Side chains at the interface of a minibinder and a Streptomyces DUF4232 protein

The surface covered by the binder consisted mostly of loops, with a few strand residues, and mixed nonpolar methionine, alanine and proline side chains with charged groups and exposed backbone. It belonged to a DUF4232 domain-containing protein from Streptomyces. All structures and effects on binding described here were computed, and none was tested by experiment.

Target sequence: MTPDASPSVPLQPQRGCPPSGVRFGTGPVSAAMGLRAMTLTVTNCSAEPYELKGYPSVTVLDEAGAPLEAVRTAEGTDEVSMAPEDPGPEPLTLAPGETAGAGLYWRMAVEKGTFLRVAPREGDDVTTVRAEDYLDIGPENVLGTTAWTRTP

Starting binder, 80 residues: HHYSEKDVIRLIKILITIILNVEEFLEDPAARASEEIKQYLINKAKEAEKKMKKVKKDFPEIMEIMLKIVEILLKILKSQ

This is the structural model for those sequences.
Amino acid sequence: MTPDASPSVPLQPQRGCPPSGVRFGTGPVSAAMGLRAMTLTVTNCSAEPYELKGYPSVTVLDEAGAPLEAVRTAEGTDEVSMAPEDPGPEPLTLAPGETAGAGLYWRMAVEKGTFLRVAPREGDDVTTVRAEDYLDIGPENVLGTTAWTRTP
Amino acid sequence: HHYSEKDVIRLIKILITIILNVEEFLEDPAARASEEIKQYLINKAKEAEKKMKKVKKDFPEIMEIMLKIVEILLKILKSQ
Repeated sequence: MTPDASPSVPLQPQRGCPPSGVRFGTGPVSAAMGLRAMTLTVTNCSAEPYELKGYPSVTVLDEAGAPLEAVRTAEGTDEVSMAPEDPGPEPLTLAPGETAGAGLYWRMAVEKGTFLRVAPREGDDVTTVRAEDYLDIGPENVLGTTAWTRTP
Repeated sequence: HHYSEKDVIRLIKILITIILNVEEFLEDPAARASEEIKQYLINKAKEAEKKMKKVKKDFPEIMEIMLKIVEILLKILKSQ
């Protein structure tokens, strides 16, 4: 609770695995024919197996950290023209150190997203990550998502 | 139902989005070969047109201009 008088190893807030047991990251944005794609990753940085299933929870945030108005996140990619087919969720277990990925897809627009508020699935505790590239997604758009799959 | 200047600004951004997407479509032979992309853009333009007609009651001059632009974009898309 209090970091004061820690024993032999001080707590460093930027080093350990978060209490959730997982850490998120993104890849760069790729683009073709008005379609944008970005990978969201989750890594099991705990010492225990991590059970994962379904779709990420993602909210796109502007530079001020506020959600982009009228940008909705959808499970699957059917609402995003030319996005790859989402094969749907299957349960997976991440061993310590393993990473899963989910595809994020959208059609080009003009308002920028800077951060993603993310969780392994809807209802889990959220955290905020800076996207590697800006998302040109707002206003009034759909962020399509694929289910989590193990990264090779 | 009444609309605000925020709604006008949002529609302007949507129109700019459509213009940029039509530009990219016209510049990319693979995109122009895709009926799916063409239909997506037509649908986006028609959706914007529908909302502009609703907002026009509150902001007639700017919506009239924007509707003319959407009409031109639809003609361009349908000619492809």

The binder met this surface mainly through helices 1 and 3. Each design was made from, and compared with, the best design so far, initially the starting binder.

1. The edit p.Lys13Trp replaced a helix 1 lysine that lay against target Pro139 and formed a salt bridge with target Glu111. It was expected to reduce affinity greatly. No reliable complex emerged, possibly because the bulky, neutral indole could not replace the charge pair.

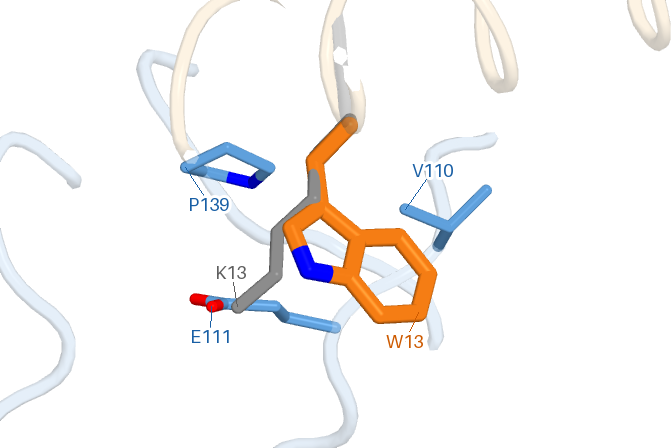
The edit p.Lys13Trp on the earlier pose, with the old side chain gray, the new one orange, and target Val110, Glu111 and Pro139 blue. Dashes in these pictures mark polar contacts in a single prediction; a bond that most other predictions lack is treated as absent in the text.

2. This design combined p.Ile14Tyr in helix 1 with p.Glu36Trp in helix 3. The isoleucine had touched target Glu140, while the glutamate had met target Ser81 and Met82, hydrogen-bonding to the latter's backbone. Together the edits were expected to reduce affinity sharply. The binder's placement became uncertain, and either larger ring might have crowded the interface.

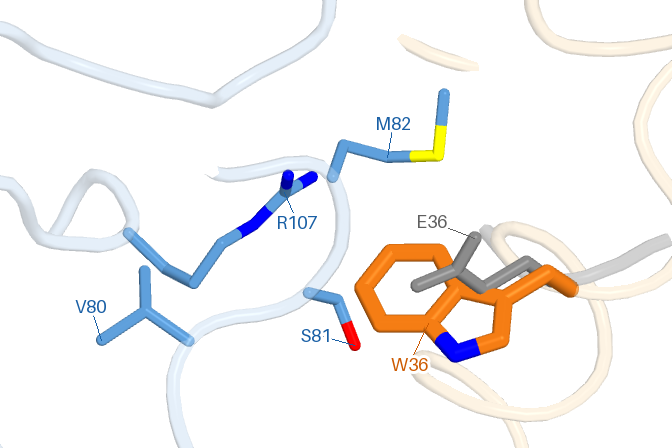
The edit p.Glu36Trp on the earlier pose, near target Ser81, Met82 and Arg107.

3. The edits p.Glu24Asp and p.Tyr40Phe changed a helix 1 glutamate hydrogen-bonded to the backbone of target Gly34 and a helix 3 tyrosine resting on target Ser81 and Arg107. A large reduction in affinity was expected. No dependable binding arrangement remained; the shorter acid, the missing hydroxyl or both could have been responsible.

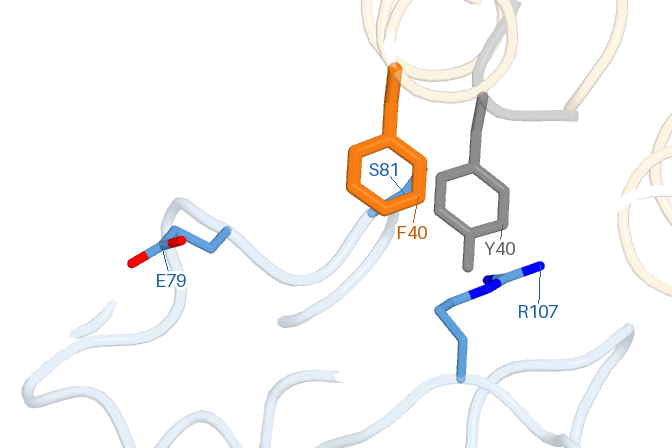
The edit p.Tyr40Phe beside target Glu79, Ser81 and Arg107.

4. In helix 2 and a neighboring loop, p.Ala30Phe and p.Ser34Trp replaced residues that grazed target Met33 and Met82, respectively. The pair was expected to reduce affinity substantially. The binder could not be placed with confidence, perhaps because one or both sites lacked room for a ring.

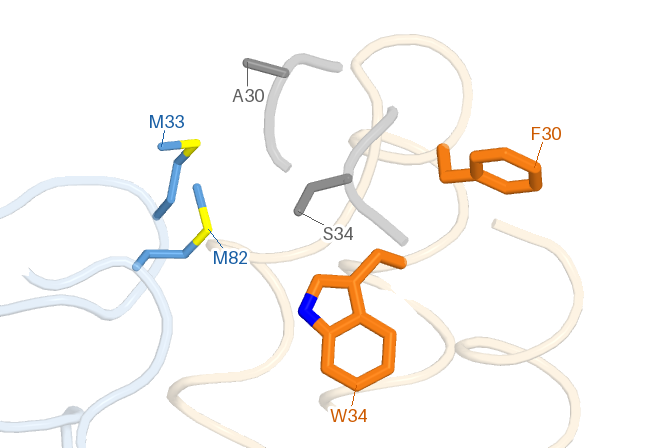
The edits p.Ala30Phe and p.Ser34Trp on the earlier pose, with target Met33 and Met82.

5. With p.Thr17Asp, an acid replaced the helix 1 threonine that sat against target Ala109. This was expected to reduce affinity greatly. No convincing complex was modeled, plausibly because a carboxylate is costly to bury against a nonpolar side chain and backbone carbonyls.

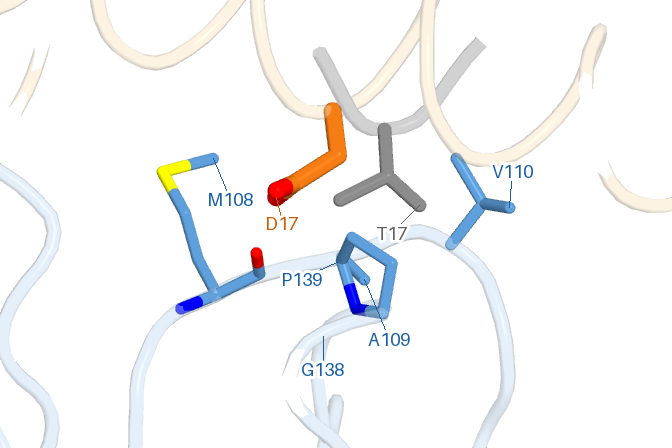
The edit p.Thr17Asp among target Met108, Ala109, Val110 and Gly138.

6. The edit p.Ile14Arg changed the helix 1 isoleucine touching target Glu140. It was expected to reduce affinity. The arginine formed a salt bridge with that glutamate and binder Glu24 gained contact with target Met33, but binder Lys51 lost its own bridge to target Glu140. One charge pair seemed merely to have displaced another.

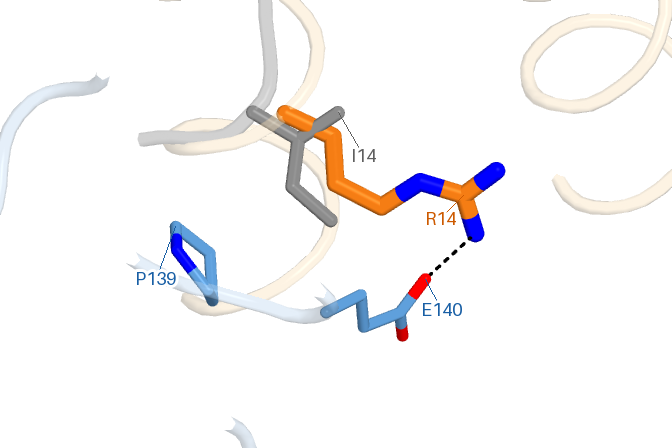
The edit p.Ile14Arg beside target Pro139 and Glu140.

7. The loop edit p.Asp28Leu accompanied p.Ala31Tyr in helix 2, both at residues that brushed target Met33. The expected reduction in affinity was large. The model settled on no clear interface, leaving the two edits' roles unresolved.

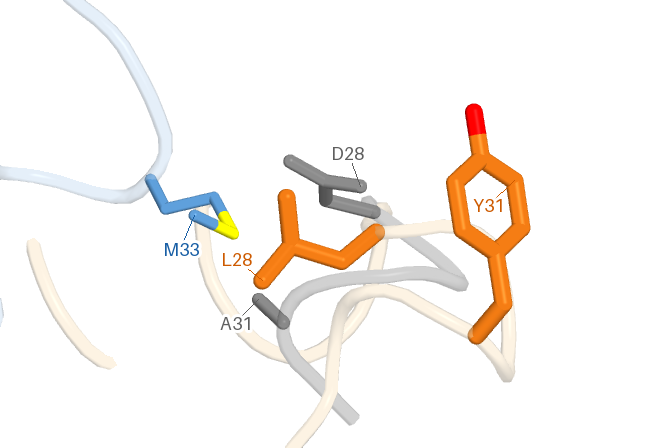
The edits p.Asp28Leu and p.Ala31Tyr on the earlier pose, near target Met33.

8. This design paired p.Thr17Ser, at the contact with target Ala109, and p.Ser79Asn, at a helix 4 position without a lasting target contact. Affinity was expected to stay about the same, and neither edit was carried forward. Binder Ser17 kept the alanine contact and hydrogen-bonded to the backbone of target Val110, a residue that binder Ile16 now also leaned on. A small hydroxyl side chain appeared to suit position 17.

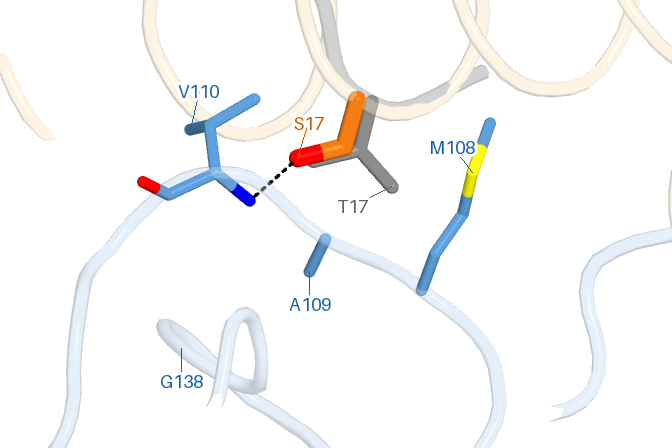
The edit p.Thr17Ser among target Met108, Ala109, Val110 and Gly138.

9. The edits p.Lys13Gly and p.Asp28Asn replaced the lysine at target Glu111 and Pro139 and the loop aspartate skimming target Met33. They were expected to reduce affinity sharply. The bound position was uncertain. Losing the salt bridge would fit design 1, and glycine can loosen a helix, but the asparagine might also have contributed.

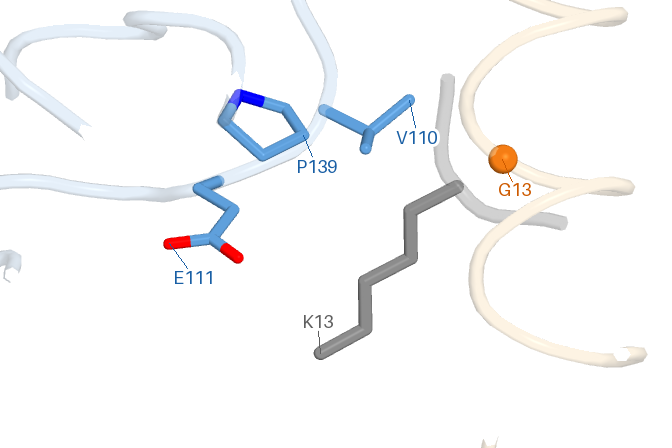
The edit p.Lys13Gly beside target Val110, Glu111 and Pro139.

10. In helix 1, p.Arg10Phe replaced an arginine that formed a salt bridge with target Glu69 and touched target Glu140. It was expected to enhance affinity greatly, and this became the best design so far. The phenylalanine lay against target Ala70, Pro139 and Glu140. Covering this partly nonpolar patch was probably worth more than a salt bridge competing with water.

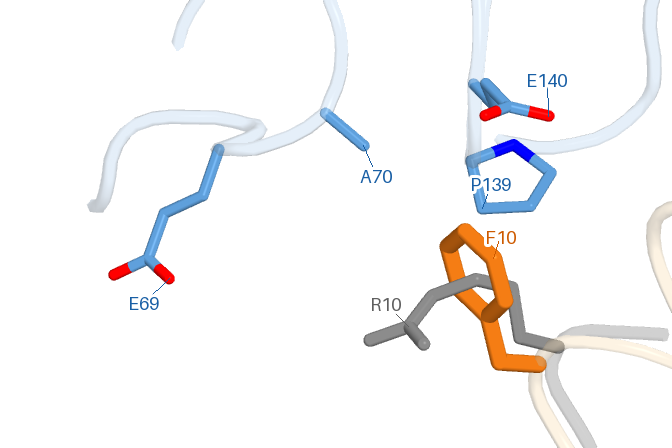
The edit p.Arg10Phe among target Glu69, Ala70, Pro139 and Glu140.

11. With binder Phe10 retained, p.Ala31Ser changed a helix 2 residue grazing target Met33, and p.Lys38Arg a helix 3 residue lacking a consistent target partner. The pair was expected to enhance affinity, and both edits joined the best design so far. Neither residue gained contacts, but binder Ala30 settled against target Met33. A small shift of helix 2 might have helped, though neither edit could be credited alone.

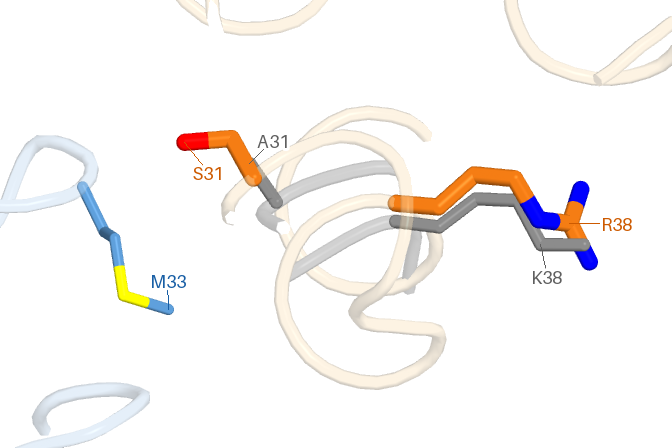
The edits p.Ala31Ser and p.Lys38Arg, shown with target Met33.

12. The edit p.Ile16Leu moved the branch point of a helix 1 side chain that only brushed target Val110. A large reduction in affinity was expected. Leucine made the same faint contact, so the contacts did not explain the result.

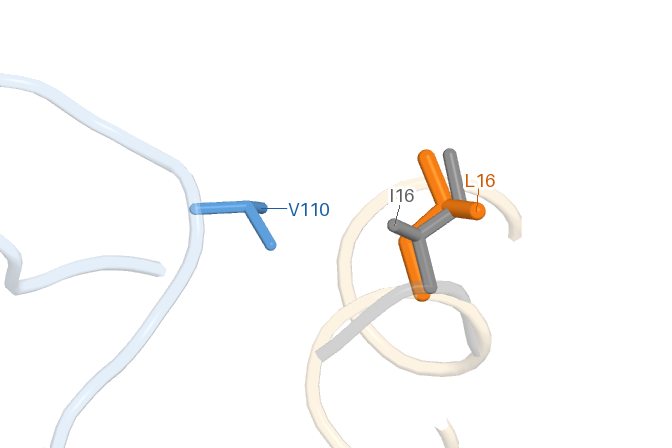
The edit p.Ile16Leu beside target Val110.

13. In helix 3, p.Glu36His replaced the glutamate that touched target Ser81 and Met82 and hydrogen-bonded to the methionine's backbone. It was expected to reduce affinity greatly. No reliable complex was obtained, suggesting that histidine could not match the carboxylate's reach and hydrogen-bonding geometry.

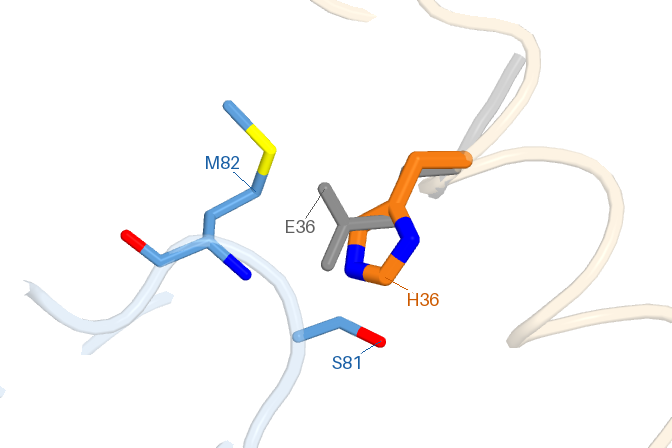
The edit p.Glu36His on the earlier pose, with target Ser81 and Met82.

14. With p.Phe10Ile, a branched side chain replaced the ring covering target Ala70, Pro139 and Glu140. This was expected to reduce affinity. Isoleucine only grazed the proline and was probably too short to span the patch. Elsewhere, binder Lys13 gained contact with target Val110, and binder Glu24 lost contact with target Met108.

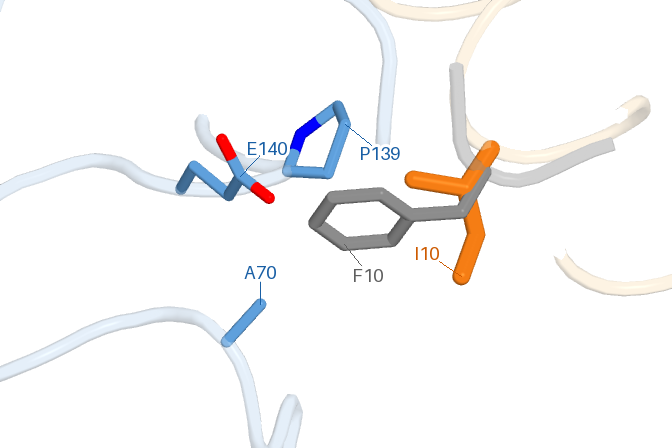
The edit p.Phe10Ile near target Ala70, Pro139 and Glu140.

15. The edit p.Glu24Leu changed a helix 1 glutamate that, in the best design so far, rested against target Met33 and Met108. It was expected to reduce affinity substantially. The binder had no well-defined placement. Despite its methionine neighbors, this position may have needed a polar tip, as its starting hydrogen bond to target Gly34 suggested.

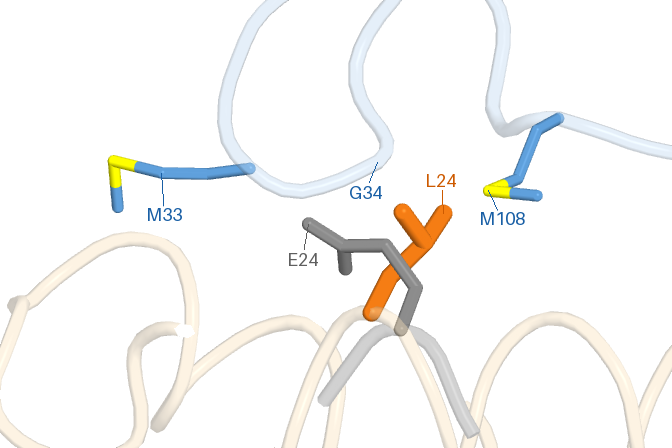
The edit p.Glu24Leu on the earlier pose, with target Met33, Gly34 and Met108.

16. In p.Phe10Leu, leucine took the place of the ring lying on target Ala70, Pro139 and Glu140. Reduced affinity was expected. Only the proline contact survived, implying that hydrophobicity without the ring's breadth was insufficient.

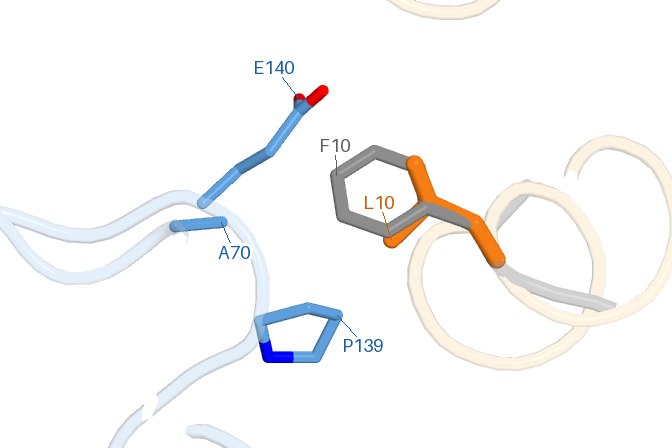
The edit p.Phe10Leu near target Ala70, Pro139 and Glu140.

17. The edit p.Phe10Arg exchanged the same ring, on target Ala70, Pro139 and Glu140, for the starting residue. It was expected to reduce affinity. Arginine touched the proline and formed salt bridges with target Glu69 and Glu140, while the contacts of binder Lys13 and Glu24 shifted as in design 14. Charge pairing again seemed a poor substitute for aromatic packing here.

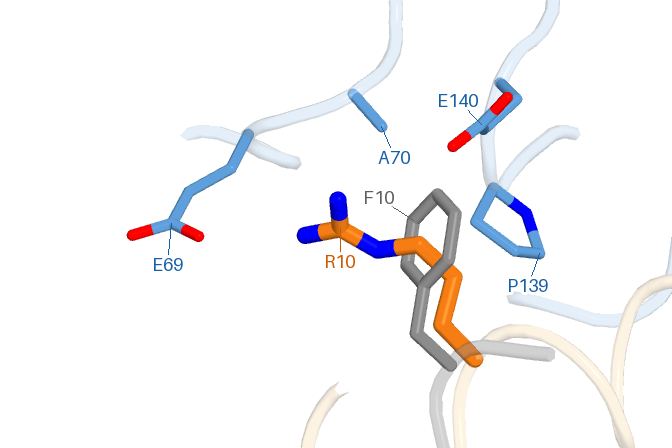
The edit p.Phe10Arg among target Glu69, Ala70, Pro139 and Glu140.

18. In helix 1, p.Leu20Gln replaced a leucine in light contact with target Met108 and Val110. The expected reduction in affinity was large. No trustworthy interface was modeled; the polar amide may have disturbed a nonpolar environment or the binder's own packing.

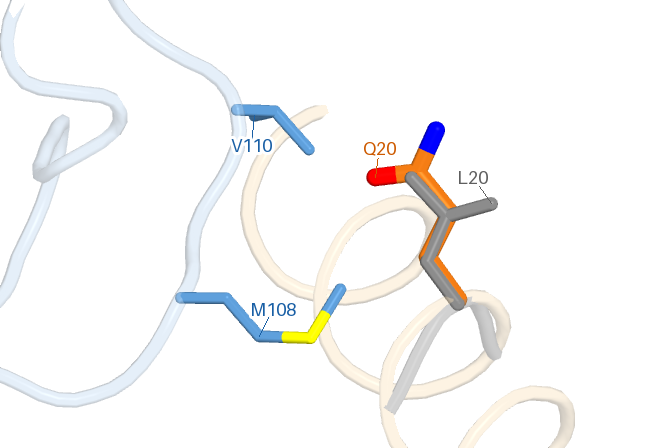
The edit p.Leu20Gln on the earlier pose, with target Met108 and Val110.

19. This design joined p.Glu36His and p.Tyr40Thr in helix 3, where the glutamate had engaged target Ser81 and Met82, and the tyrosine target Ser81 and Arg107. The edits were expected to reduce affinity greatly, and the binding arrangement was uncertain. Histidine alone had done likewise in design 13, so threonine's share was unknown.

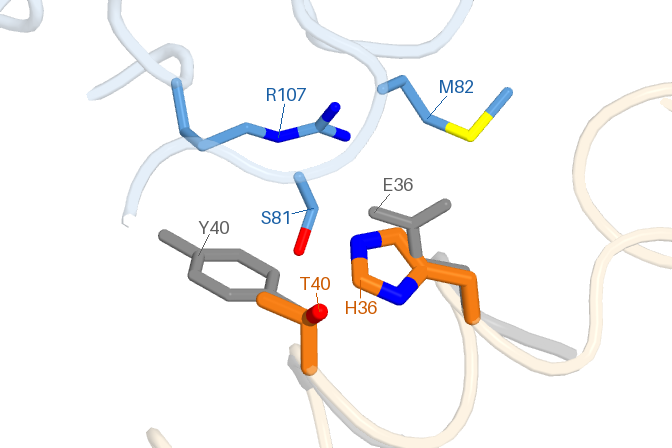
The edits p.Glu36His and p.Tyr40Thr on the earlier pose, with target Ser81, Met82 and Arg107.

The best design overall was design 11, carrying p.Arg10Phe, p.Ala31Ser and p.Lys38Arg. Together these were expected to enhance affinity greatly over the starting binder, and the interface was predicted with confidence.

Final binder: HHYSEKDVIFLIKILITIILNVEEFLEDPASRASEEIRQYLINKAKEAEKKMKKVKKDFPEIMEIMLKIVEILLKILKSQ

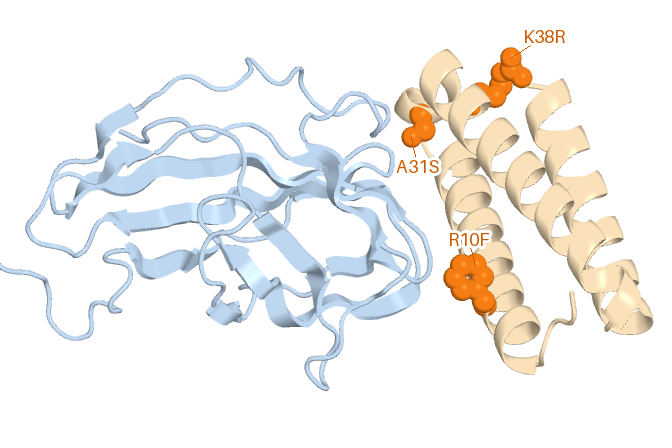
The final complex, with the target pale blue, the binder pale orange and side chains differing from the start as orange spheres.

On binder helix 1, the predictions favored phenylalanine at position 10, covering target Ala70, Pro139 and Glu140, over isoleucine, leucine or arginine. They also favored binder Lys13 paired with target Glu111, threonine or serine at position 17 against target Ala109, and glutamate at position 24 beside target Met33 and Met108. Binder Ile14 rested on target Pro139 and Glu140, and binder Asn21, never varied, hydrogen-bonded to the backbone of target Met108.

On helix 3, the favored design used binder Glu36 to reach the backbone of target Met82, and binder Tyr40, never edited alone, to cover target Ser81 and Arg107. Binder Ile37 met target Met33 and Met82, and binder Lys51 paired with target Glu140, though neither was varied. The predictions argued against an acid at binder position 17, a competing positive charge at 14, leucine at 16 and glutamine at 20. Around target Met33 and Met82, on the evidence of paired edits, they favored small side chains over bulky rings at binder positions 30, 31 and 34.